# Binder design against a GNAT family N-acetyltransferase

The target was a GNAT family N-acetyltransferase from Hyphomicrobiales, and the sequence used may be one domain of the protein. Its binding site ran along an extended stretch rich in valine and proline and onto the face of a neighbouring helix.

Target sequence: MVVADDEPAPLERLADDHPAPGRPAVPVTVDAPVIRAARPEDLQALVALFAADELGGHGDTCKASARADYRVAFDAIDADPRTCLFVAELDGRVVGTFQLVVVHSLPARGALRALLEAVQVDAGLRGRRIGEAMVRFAIGEARRAGAKSLALTSNKVRLDAHRFYRRLGFANSHEGFKIGL

Starting minibinder, 66 residues: MKTLKINAFSIINKKKKDPYAIVDYEVDGKEAESRFTGENDIPDFKDMDIKELVAKLIELVQEKVQ

Predicted complex (target, then binder):
């Protein structure tokens, strides 16, 4: 004979409008740069990125006396449909940059080529995969532009950069030769 | 339960006639990439600031992976 089967008091049923069941949004983690075209307002930050690169040896400076030179160069890049200057920003701050150049050439039946130039990432953020996001973007954009290849050069002493580019699929299949003019 | 990790946003031609965005992401660790255009996906693309665009892109990717 069942003796102590009986029920607790029924749970109180909420007497009201329950919202219709909806699909919960997929949980998302966002720790990602935004890659976009450079604007004139970015110039001070861009020059600072280049000036901080001790291995670059380009003589870049944040001094006001150089400001017009950078503005002239920016305007020339902006006017050239074959060259695009991009920035990576994180939390509204410019933390990286690169240029993508599309080159017409006669070999390979006129195949388009692309060049990746002027790559820089804020030194304090070089473990945050900012460079990877920029380079993956550059590869994709070169492909969408119809380029058959994307090429870059890197200083021989930048071994970490060489490993980085190889990991992203670049081959070090050619020798680079440079002459100062 | 799916997990979504966004690795990069790319915003191209924002003030030009064919604006678009690329989102690079992972679903359960598997890499994916989606393209969203002003014409087809984001009618107000040109008028949105970057913060608004990022928020919209997150929603679009979440909808896509459900």
């Amino acid at each position: 004979m069942v003796v102590a089967d009986d029920e607790p008091a029924p749970l109180e049923r909420l007497a009201d409008d329950h919202p219709a069941p909806g699909r919960p949004a997929v949980p998302v983690t966002v720790d990602a740069p935004v890659i976009r075209a450079a604007r004139p307002e970015d110039l001070q930050a861009l020059v600072a990125l280049f000036a901080a690169d001790e291995l670059g040896g380009h003589g870049d400076t944040c001094k006001a006396s150089a400001r017009a030179d950078y503005r002239v160069a920016f305007d020339a890049i902006d006017a050239d449909p074959r060259t695009c200057l991009f920035v990576a920003e994180l939390d509204g701050r410019v933390v990286g940059t690169f240029q993508l150049v599309v080159v017409h050439s006669l070999p390979a039946r006129g195949a388009l080529r692309a060049l990746l130039e002027a790559v820089q990432v804020d030194a304090g953020l070089r473990g945050r995969r900012i460079g990877e996001a920029m380079v993956r973007f550059a590869i994709g954009e070169a492909r969408r532009a119809g380029a058959k290849s994307l090429a870059l050069t890197s200083n021989k002493v930048r071994l970490d950069a060489h490993r980085f580019y190889r990991r992203l699929g670049f081959a070090n299949s050619h020798e680079g030769f440079k002459i100062g003019l | 339960m799916k997990t979504l990790k966004i690795n990069a946003f790319s915003i191209i031609n924002k003030k030009k006639k064919d604006p678009y965005a690329i989102v690079d992401y992972e679903v359960d660790g598997k890499e994916a990439e989606s393209r969203f255009t002003g014409e087809n996906d984001i009618p107000d693309f040109k008028d949105m600031d970057i913060k608004e665009l990022v928020a919209k892109l997150i929603e679009l990717v979440q909808e896509k992976v459900q």

All structures and binding effects described here were predicted by computation, not measured.

In the starting model, the binder's first strand paired with the target backbone through Leu4, Ile6, Phe9 and Ile11. The binder's helix added Ile50, Ile58, Gln62 and Val65 alongside. Each round applied substitutions to the template, meaning the best design so far, and was judged against it. Target residues are labelled as such, and all others are the binder's.

## The first strand and its flanks

Round 1 tried Leu4Ile + Phe9Val + Ile22Thr. On the first strand, Leu4 rested on target Val28, and Phe9 covered target Val30, Ala32 and Val34. Ile22, on the second strand, grazed target Arg144. Edited this way, the binder was predicted to bind less strongly, and the template stayed. Ile4 added target Val26 and Thr22 remained peripheral, while Val9 kept only its backbone hydrogen bonds. Losing the ring's hydrophobic cover was a likely cause, though it was not tested alone.

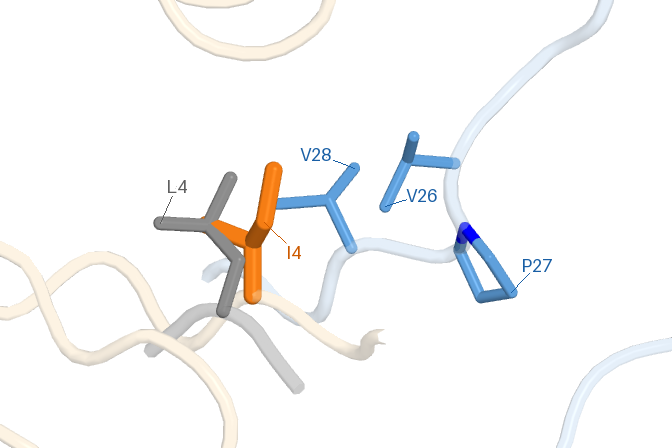
Leu4Ile beside target Val26, Pro27 and Val28, with the old side chain gray, the new one orange and target residues blue. In every panel, a dashed line is a polar contact in that particular model; the text follows the consensus of the predictions, so the two can differ.

Round 2 tested Leu4Tyr + Phe9Trp, enlarging two side chains that lay against the target's valines. Leu4 also made backbone hydrogen bonds to target Pro27 and Thr29. The computed verdict was reduced binding, so neither was kept. The binder shifted, Tyr4 touched target Val26 and Val28 without those bonds, and Trp9 missed target Val30. The larger rings may have pushed the strand away from its partner.

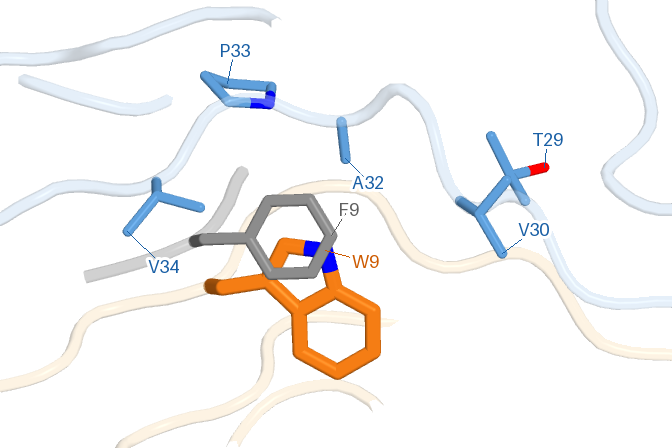
Phe9Trp with the target stretch from Thr29 to Val34.

Round 3 combined Leu4Phe + Ser10Asp, where Leu4 had contacted target Val28 and Ser10 had sat against target Phe137 on the helix. Following this change, the target was expected to be bound far worse than by the template, which stayed. The variant could not be placed reliably, so it offered no contacts to interpret. Burying a carboxylate against an aromatic face is usually costly, which made Asp10 a plausible suspect.

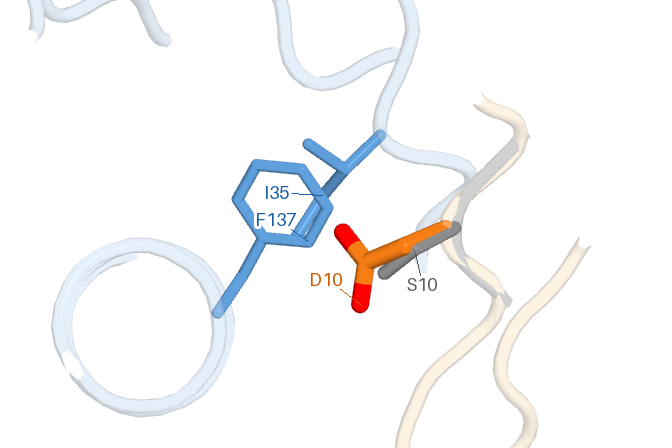
Ser10Asp near target Ile35 and Phe137, with the variant laid onto the template's pose.

Round 4 introduced Lys2Ile + Gln62Leu. Lys2, in the opening loop, brushed target Val26 and Pro27, while the helix residue Gln62 hydrogen-bonded to the backbone of target Val26. With these substitutions, the binder was predicted to bind about as strongly, and the template was retained. Ile2 stayed marginal, and Leu62 lay against target Val26 and Val28. Hydrophobic contact may have roughly repaid the lost hydrogen bond.

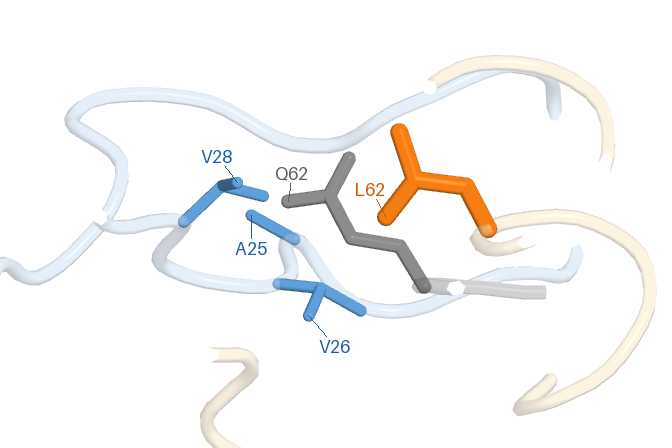
Gln62Leu beside target Ala25, Val26 and Val28.

Round 5 tried Lys2Phe + Leu4Ile + Phe9Val, replacing residues that met the target lightly at Val26 and more closely from Val28 to Val34. The modelled verdict was essentially unchanged binding, and the template stayed. Val9 again lost the ring's contacts, but in a shifted pose Phe2 settled on target Val26 and Lys14 formed a salt bridge with target Asp78. These gains may have offset the loss, although this variant also differed from that of round 1 in keeping Ile22.

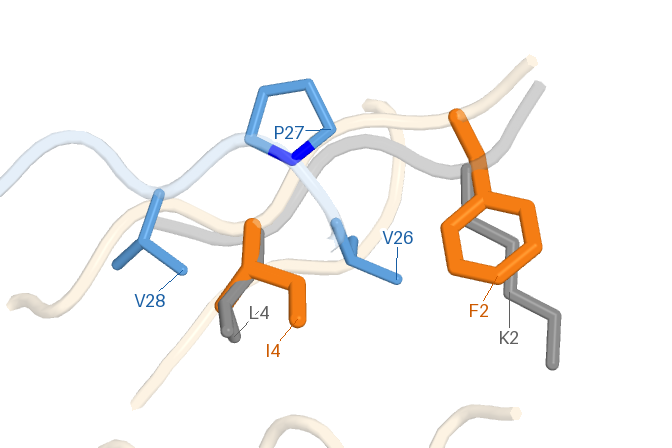
Leu4Ile and Lys2Phe beside target Val26, Pro27 and Val28.

## Around the target helix

Round 6 tested Lys14Tyr + Tyr20Lys. Lys14, in the loop after the first strand, had no lasting partner, and Tyr20, on the second strand, hydrogen-bonded to target Glu141. Following these substitutions, the target was predicted to be bound better, and the variant became the template. Tyr14 lay against target Arg36 and Arg39, while Lys20 made no stable contact. A ring probably suited those arginines better than another positive charge, though the substitutions were not separated.

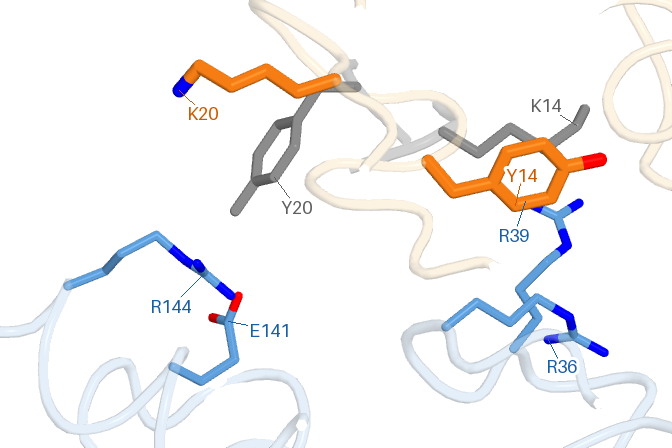
Lys14Tyr and Tyr20Lys with target Arg36, Arg39, Glu141 and Arg144.

Round 7 applied Ser10Ala + Lys20Tyr + Asp49Ser. Ser10 touched target Phe137, whereas Lys20 and the loop residue Asp49 had no regular partners. So edited, the binder was expected to bind more strongly, and all three substitutions were carried forward. Ala10 stayed against target Phe137, and Ile12 regained a contact with that ring lost in round 6. The restored Tyr20 skimmed target Glu141, Ser49 stayed free, and Tyr14 eased off target Arg39. A small nonpolar residue plausibly suited the aromatic face, but no single substitution could be credited.

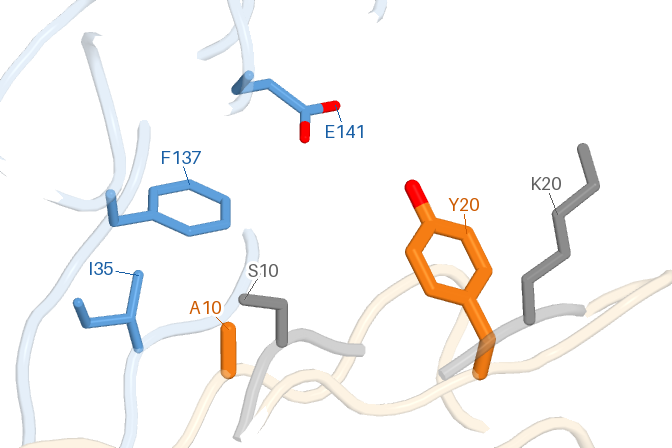
Ser10Ala and Lys20Tyr with target Ile35, Phe137 and Glu141.

Round 8 tried Tyr25Trp + Ala32Leu + Glu33Trp on the second and third strands. Of the old residues, only Glu33 engaged the target, through a salt bridge to its Arg144. The predicted verdict was reduced binding, and the set was dropped. The pose moved, with Trp33 lying on target Arg144, Leu32 just reaching target Arg13, and Trp25 finding no partner. The added bulk apparently did not make up for the lost charge pair.

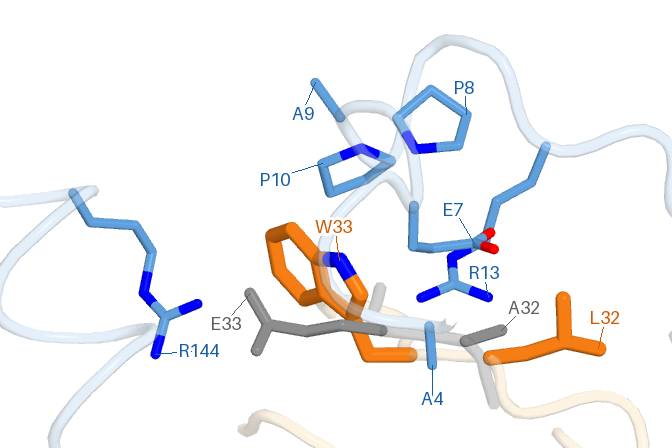
Glu33Trp and Ala32Leu with target Arg144, Arg13 and nearby N-terminal target residues.

## Along the paired strand

Round 9 combined Phe9Leu + Lys64Arg. Phe9 spanned target Val30, Ala32 and Val34, while Lys64, on the helix, had no persistent contact. Following this pair, the target was modelled as bound far worse than by the template, which stayed. Arg64 remained unengaged, and Leu9 kept the backbone pairing but lost the side-chain contacts. As with valine, a smaller aliphatic group seemed unable to cover the patch.

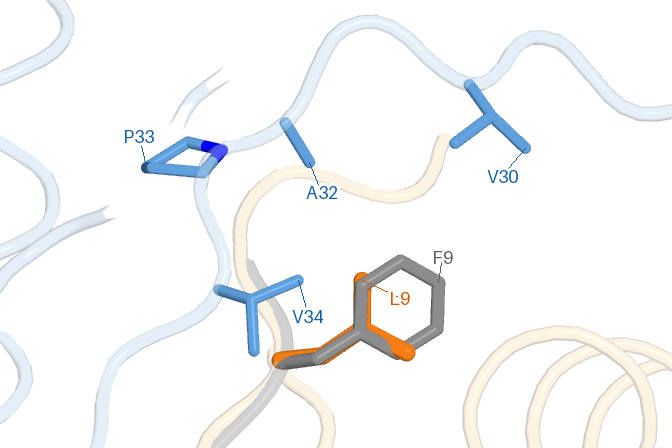
Phe9Leu beside target Val30, Ala32, Pro33 and Val34.

Round 10 tested Ile12Met alone, at a first-strand position resting on target Phe137. With this substitution, the binder was predicted to bind more strongly, and it became the template. Met12 kept that contact and also reached target Phe86. Its longer, unbranched side chain probably helped by bridging the aromatic rings.

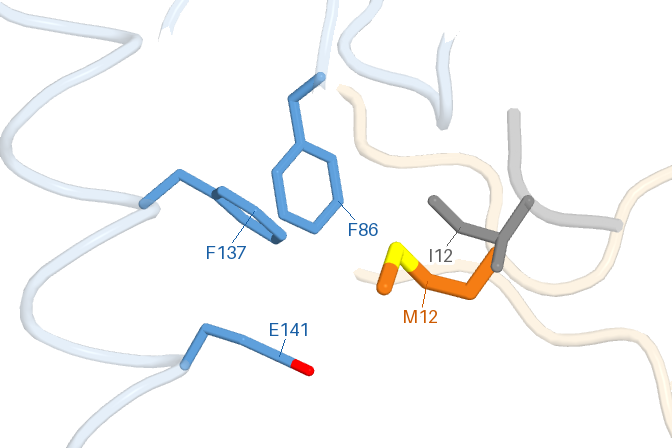
Ile12Met with target Phe86, Phe137 and Glu141.

Round 11 introduced Leu4Phe + Met12Val + Tyr14Arg. Leu4 met target Val28, Met12 met target Phe86 and Phe137, and Tyr14 by then only grazed target Arg39. The computed verdict was reduced binding, and the template stayed. Phe4 added target Val26, but Val12 fell short of target Phe86, and Arg14 brought a positive charge close to target Arg39. Shorter reach and repulsion were both likely costs, in keeping with rounds 6 and 10.

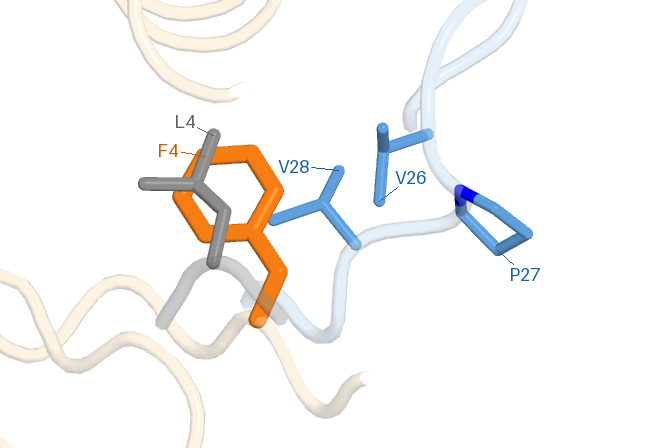
Leu4Phe beside target Val26, Pro27 and Val28.

## The binder's helix and the valine-rich stretch

Round 12 tried Lys2Arg + Phe9Asn + Gln62Phe. Lys2 lightly touched target Val26 and Pro27, Phe9 covered its hydrophobic patch, and Gln62 bonded to the backbone of target Val26. Following these substitutions, the target was expected to be bound far worse, and none was kept. In a shifted pose, Arg2 had no stable partner, Asn9 held only backbone bonds, and Phe62 leaned on target Pro24 and Val26. A polar amide was probably a poor match for the surface that Phe9 had covered.

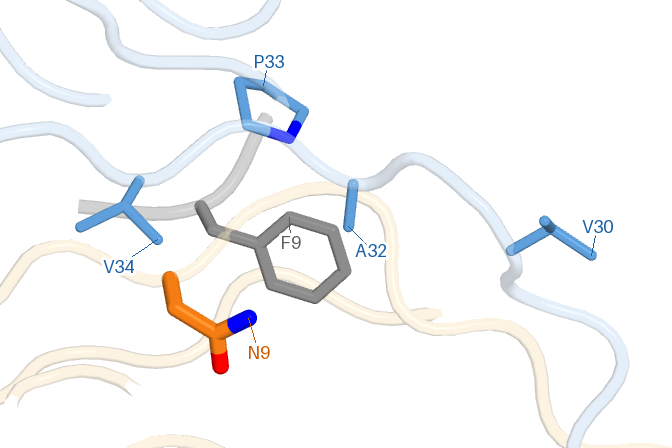
Phe9Asn beside target Val30, Ala32, Pro33 and Val34.

Round 13 changed the helix with Ile50Ser + Gln62Met. Ile50 had rested on target Val34, and Gln62 had bonded to target Val26. Edited this way, the binder was predicted to bind far less strongly, so the template stayed. Ser50 lost its contact, and Met62 exchanged the hydrogen bond for contact with target Val28. Since a similar exchange was tolerated in round 4, the loss of Ile50 was the likelier cause.

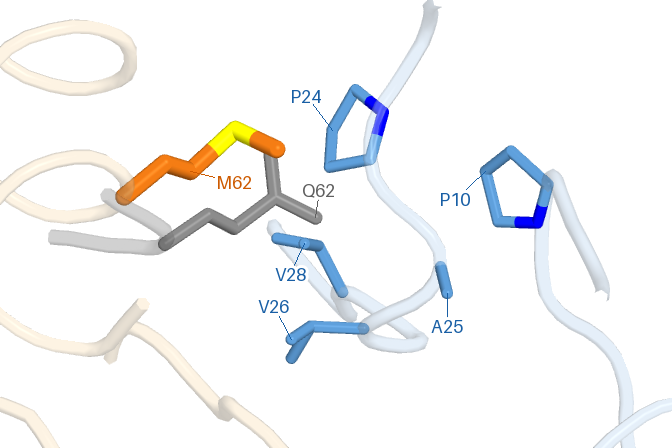
Gln62Met with target Pro24, Ala25, Val26 and Val28.

## The N-terminal end and the strand's centre

Round 14 tested Leu4Pro alone. Leu4 lay on target Val28 and paired with the backbone of target Thr29. The modelled verdict was reduced binding, and leucine was retained. Pro4 made no lasting contact, the binder shifted, and Met1 and Ile6 also lost contacts. Proline lacks an amide hydrogen and restricts the backbone, so it probably frayed this end of the pairing.

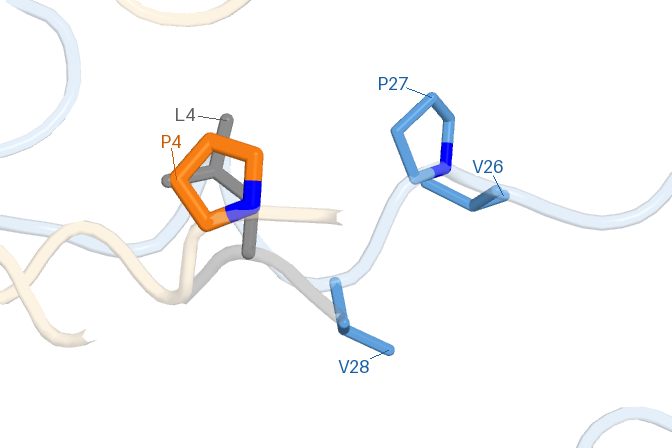
Leu4Pro beside target Val26, Pro27 and Val28.

Round 15 tried Lys5Ser, at a first-strand position whose positive charge sat near target Arg129. Following this substitution, the target was predicted to be bound about as well as by the template, which kept Lys5. Ser5 only brushed target Thr29. Any repulsion it relieved was presumably minor.

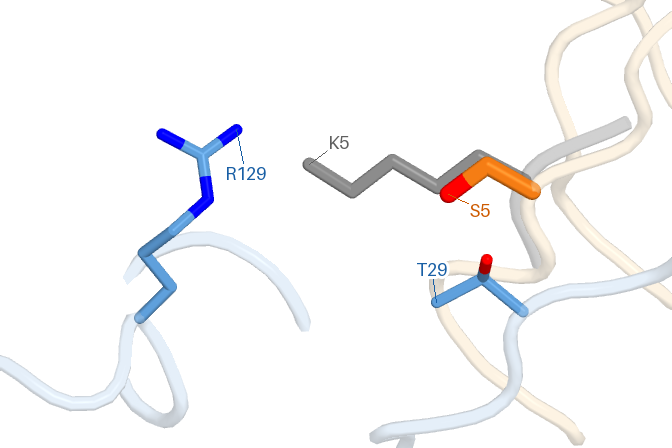
Lys5Ser with target Thr29 and Arg129.

Round 16 combined Phe9Tyr + Ile11Val + Ile22Val. Phe9 covered target Val30, Ala32 and Val34, Ile11 paired with the backbone of target Ile35, and Ile22 skimmed the target helix. With these changes, the binder was expected to bind far less strongly, and the template stayed. Val11 kept its pairing and Val22 lost touch. Tyr9 missed target Val30, and Leu4 and Ile6 lost their backbone bonds to target Thr29. The added hydroxyl may have displaced the ring, though the shortened isoleucines could have contributed.

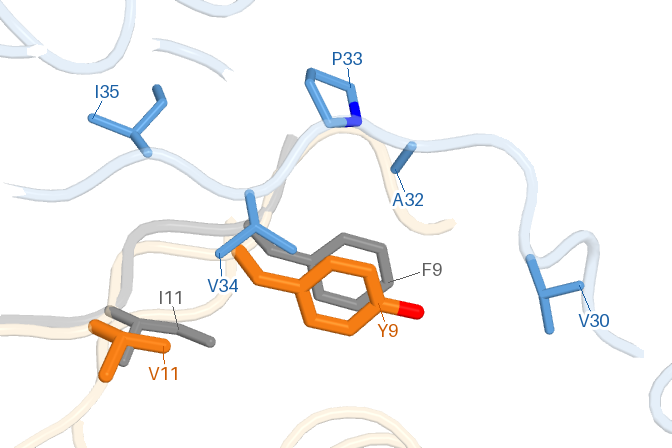
Phe9Tyr and Ile11Val with target Val30, Ala32, Pro33, Val34 and Ile35.

Round 17 tested Lys2Leu + Phe9Trp + Gln62Glu. Lys2 grazed target Val26, Gln62 bonded to that residue's backbone, and Phe9 occupied its usual patch. The computed verdict was greatly reduced binding, and the set was dropped. Neither Leu2 nor Glu62 held a contact, and glutamate cannot donate a hydrogen bond as glutamine can. As in round 2, Trp9 missed target Val30, the pose moved, and pairing with target Thr29 was lost, suggesting that the larger ring fitted poorly.

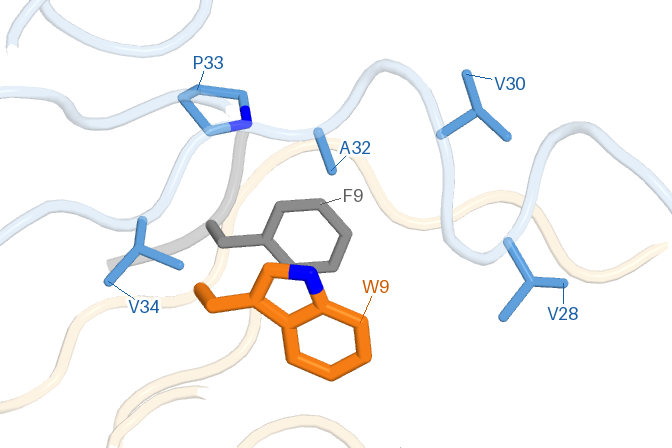
Phe9Trp with target Val28, Val30, Ala32, Pro33 and Val34.

## The whole interface

The best design was the template from round 10, which carried Ser10Ala + Ile12Met + Lys14Tyr + Asp49Ser. It was predicted to bind far better than the start, and its interface was modelled with confidence.

Final sequence: MKTLKINAFAIMNYKKKDPYAIVDYEVDGKEAESRFTGENDIPDFKDMSIKELVAKLIELVQEKVQ

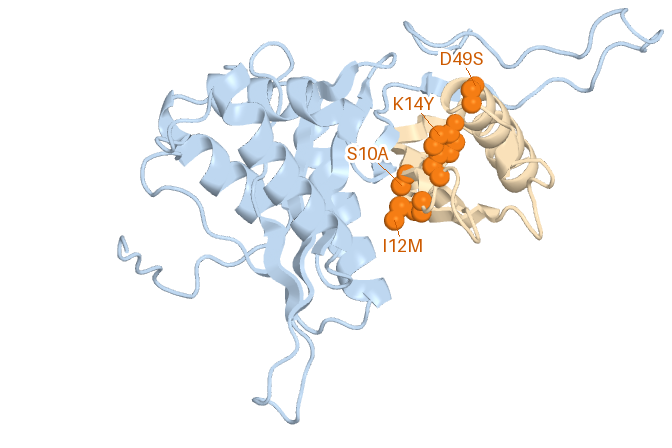
The final complex, with the target pale blue, the binder pale orange and the side chains that differ from the start as orange spheres.

The predictions favoured a binder strand paired with the backbone of target Thr29, Pro33 and Ile35, with Leu4, Ile6 and Phe9 covering the adjacent valines. Phenylalanine was the only residue tried at position 9 that covered target Val30, Ala32 and Val34 together. Its replacements, always made alongside other substitutions, lowered predicted binding except in round 5. The helix supported this strand with hydrophobic Ile50 and Ile58, while position 62 accepted either a hydrogen-bonding glutamine or, in one variant, leucine.

Near target Phe137, the models favoured a small nonpolar residue at position 10 and, on the clearest evidence, a methionine at position 12 long enough to reach target Phe86. Beside the target's arginines, the best design placed a neutral aromatic residue at position 14, with Glu31 and Glu33 forming salt bridges to target Arg136 and Arg144. Position 5 tolerated serine. The predictions argued against proline at position 4 and, less directly, against aspartate at 10, a positive charge at 14, loss of the acid at 33 and a small polar residue at 50.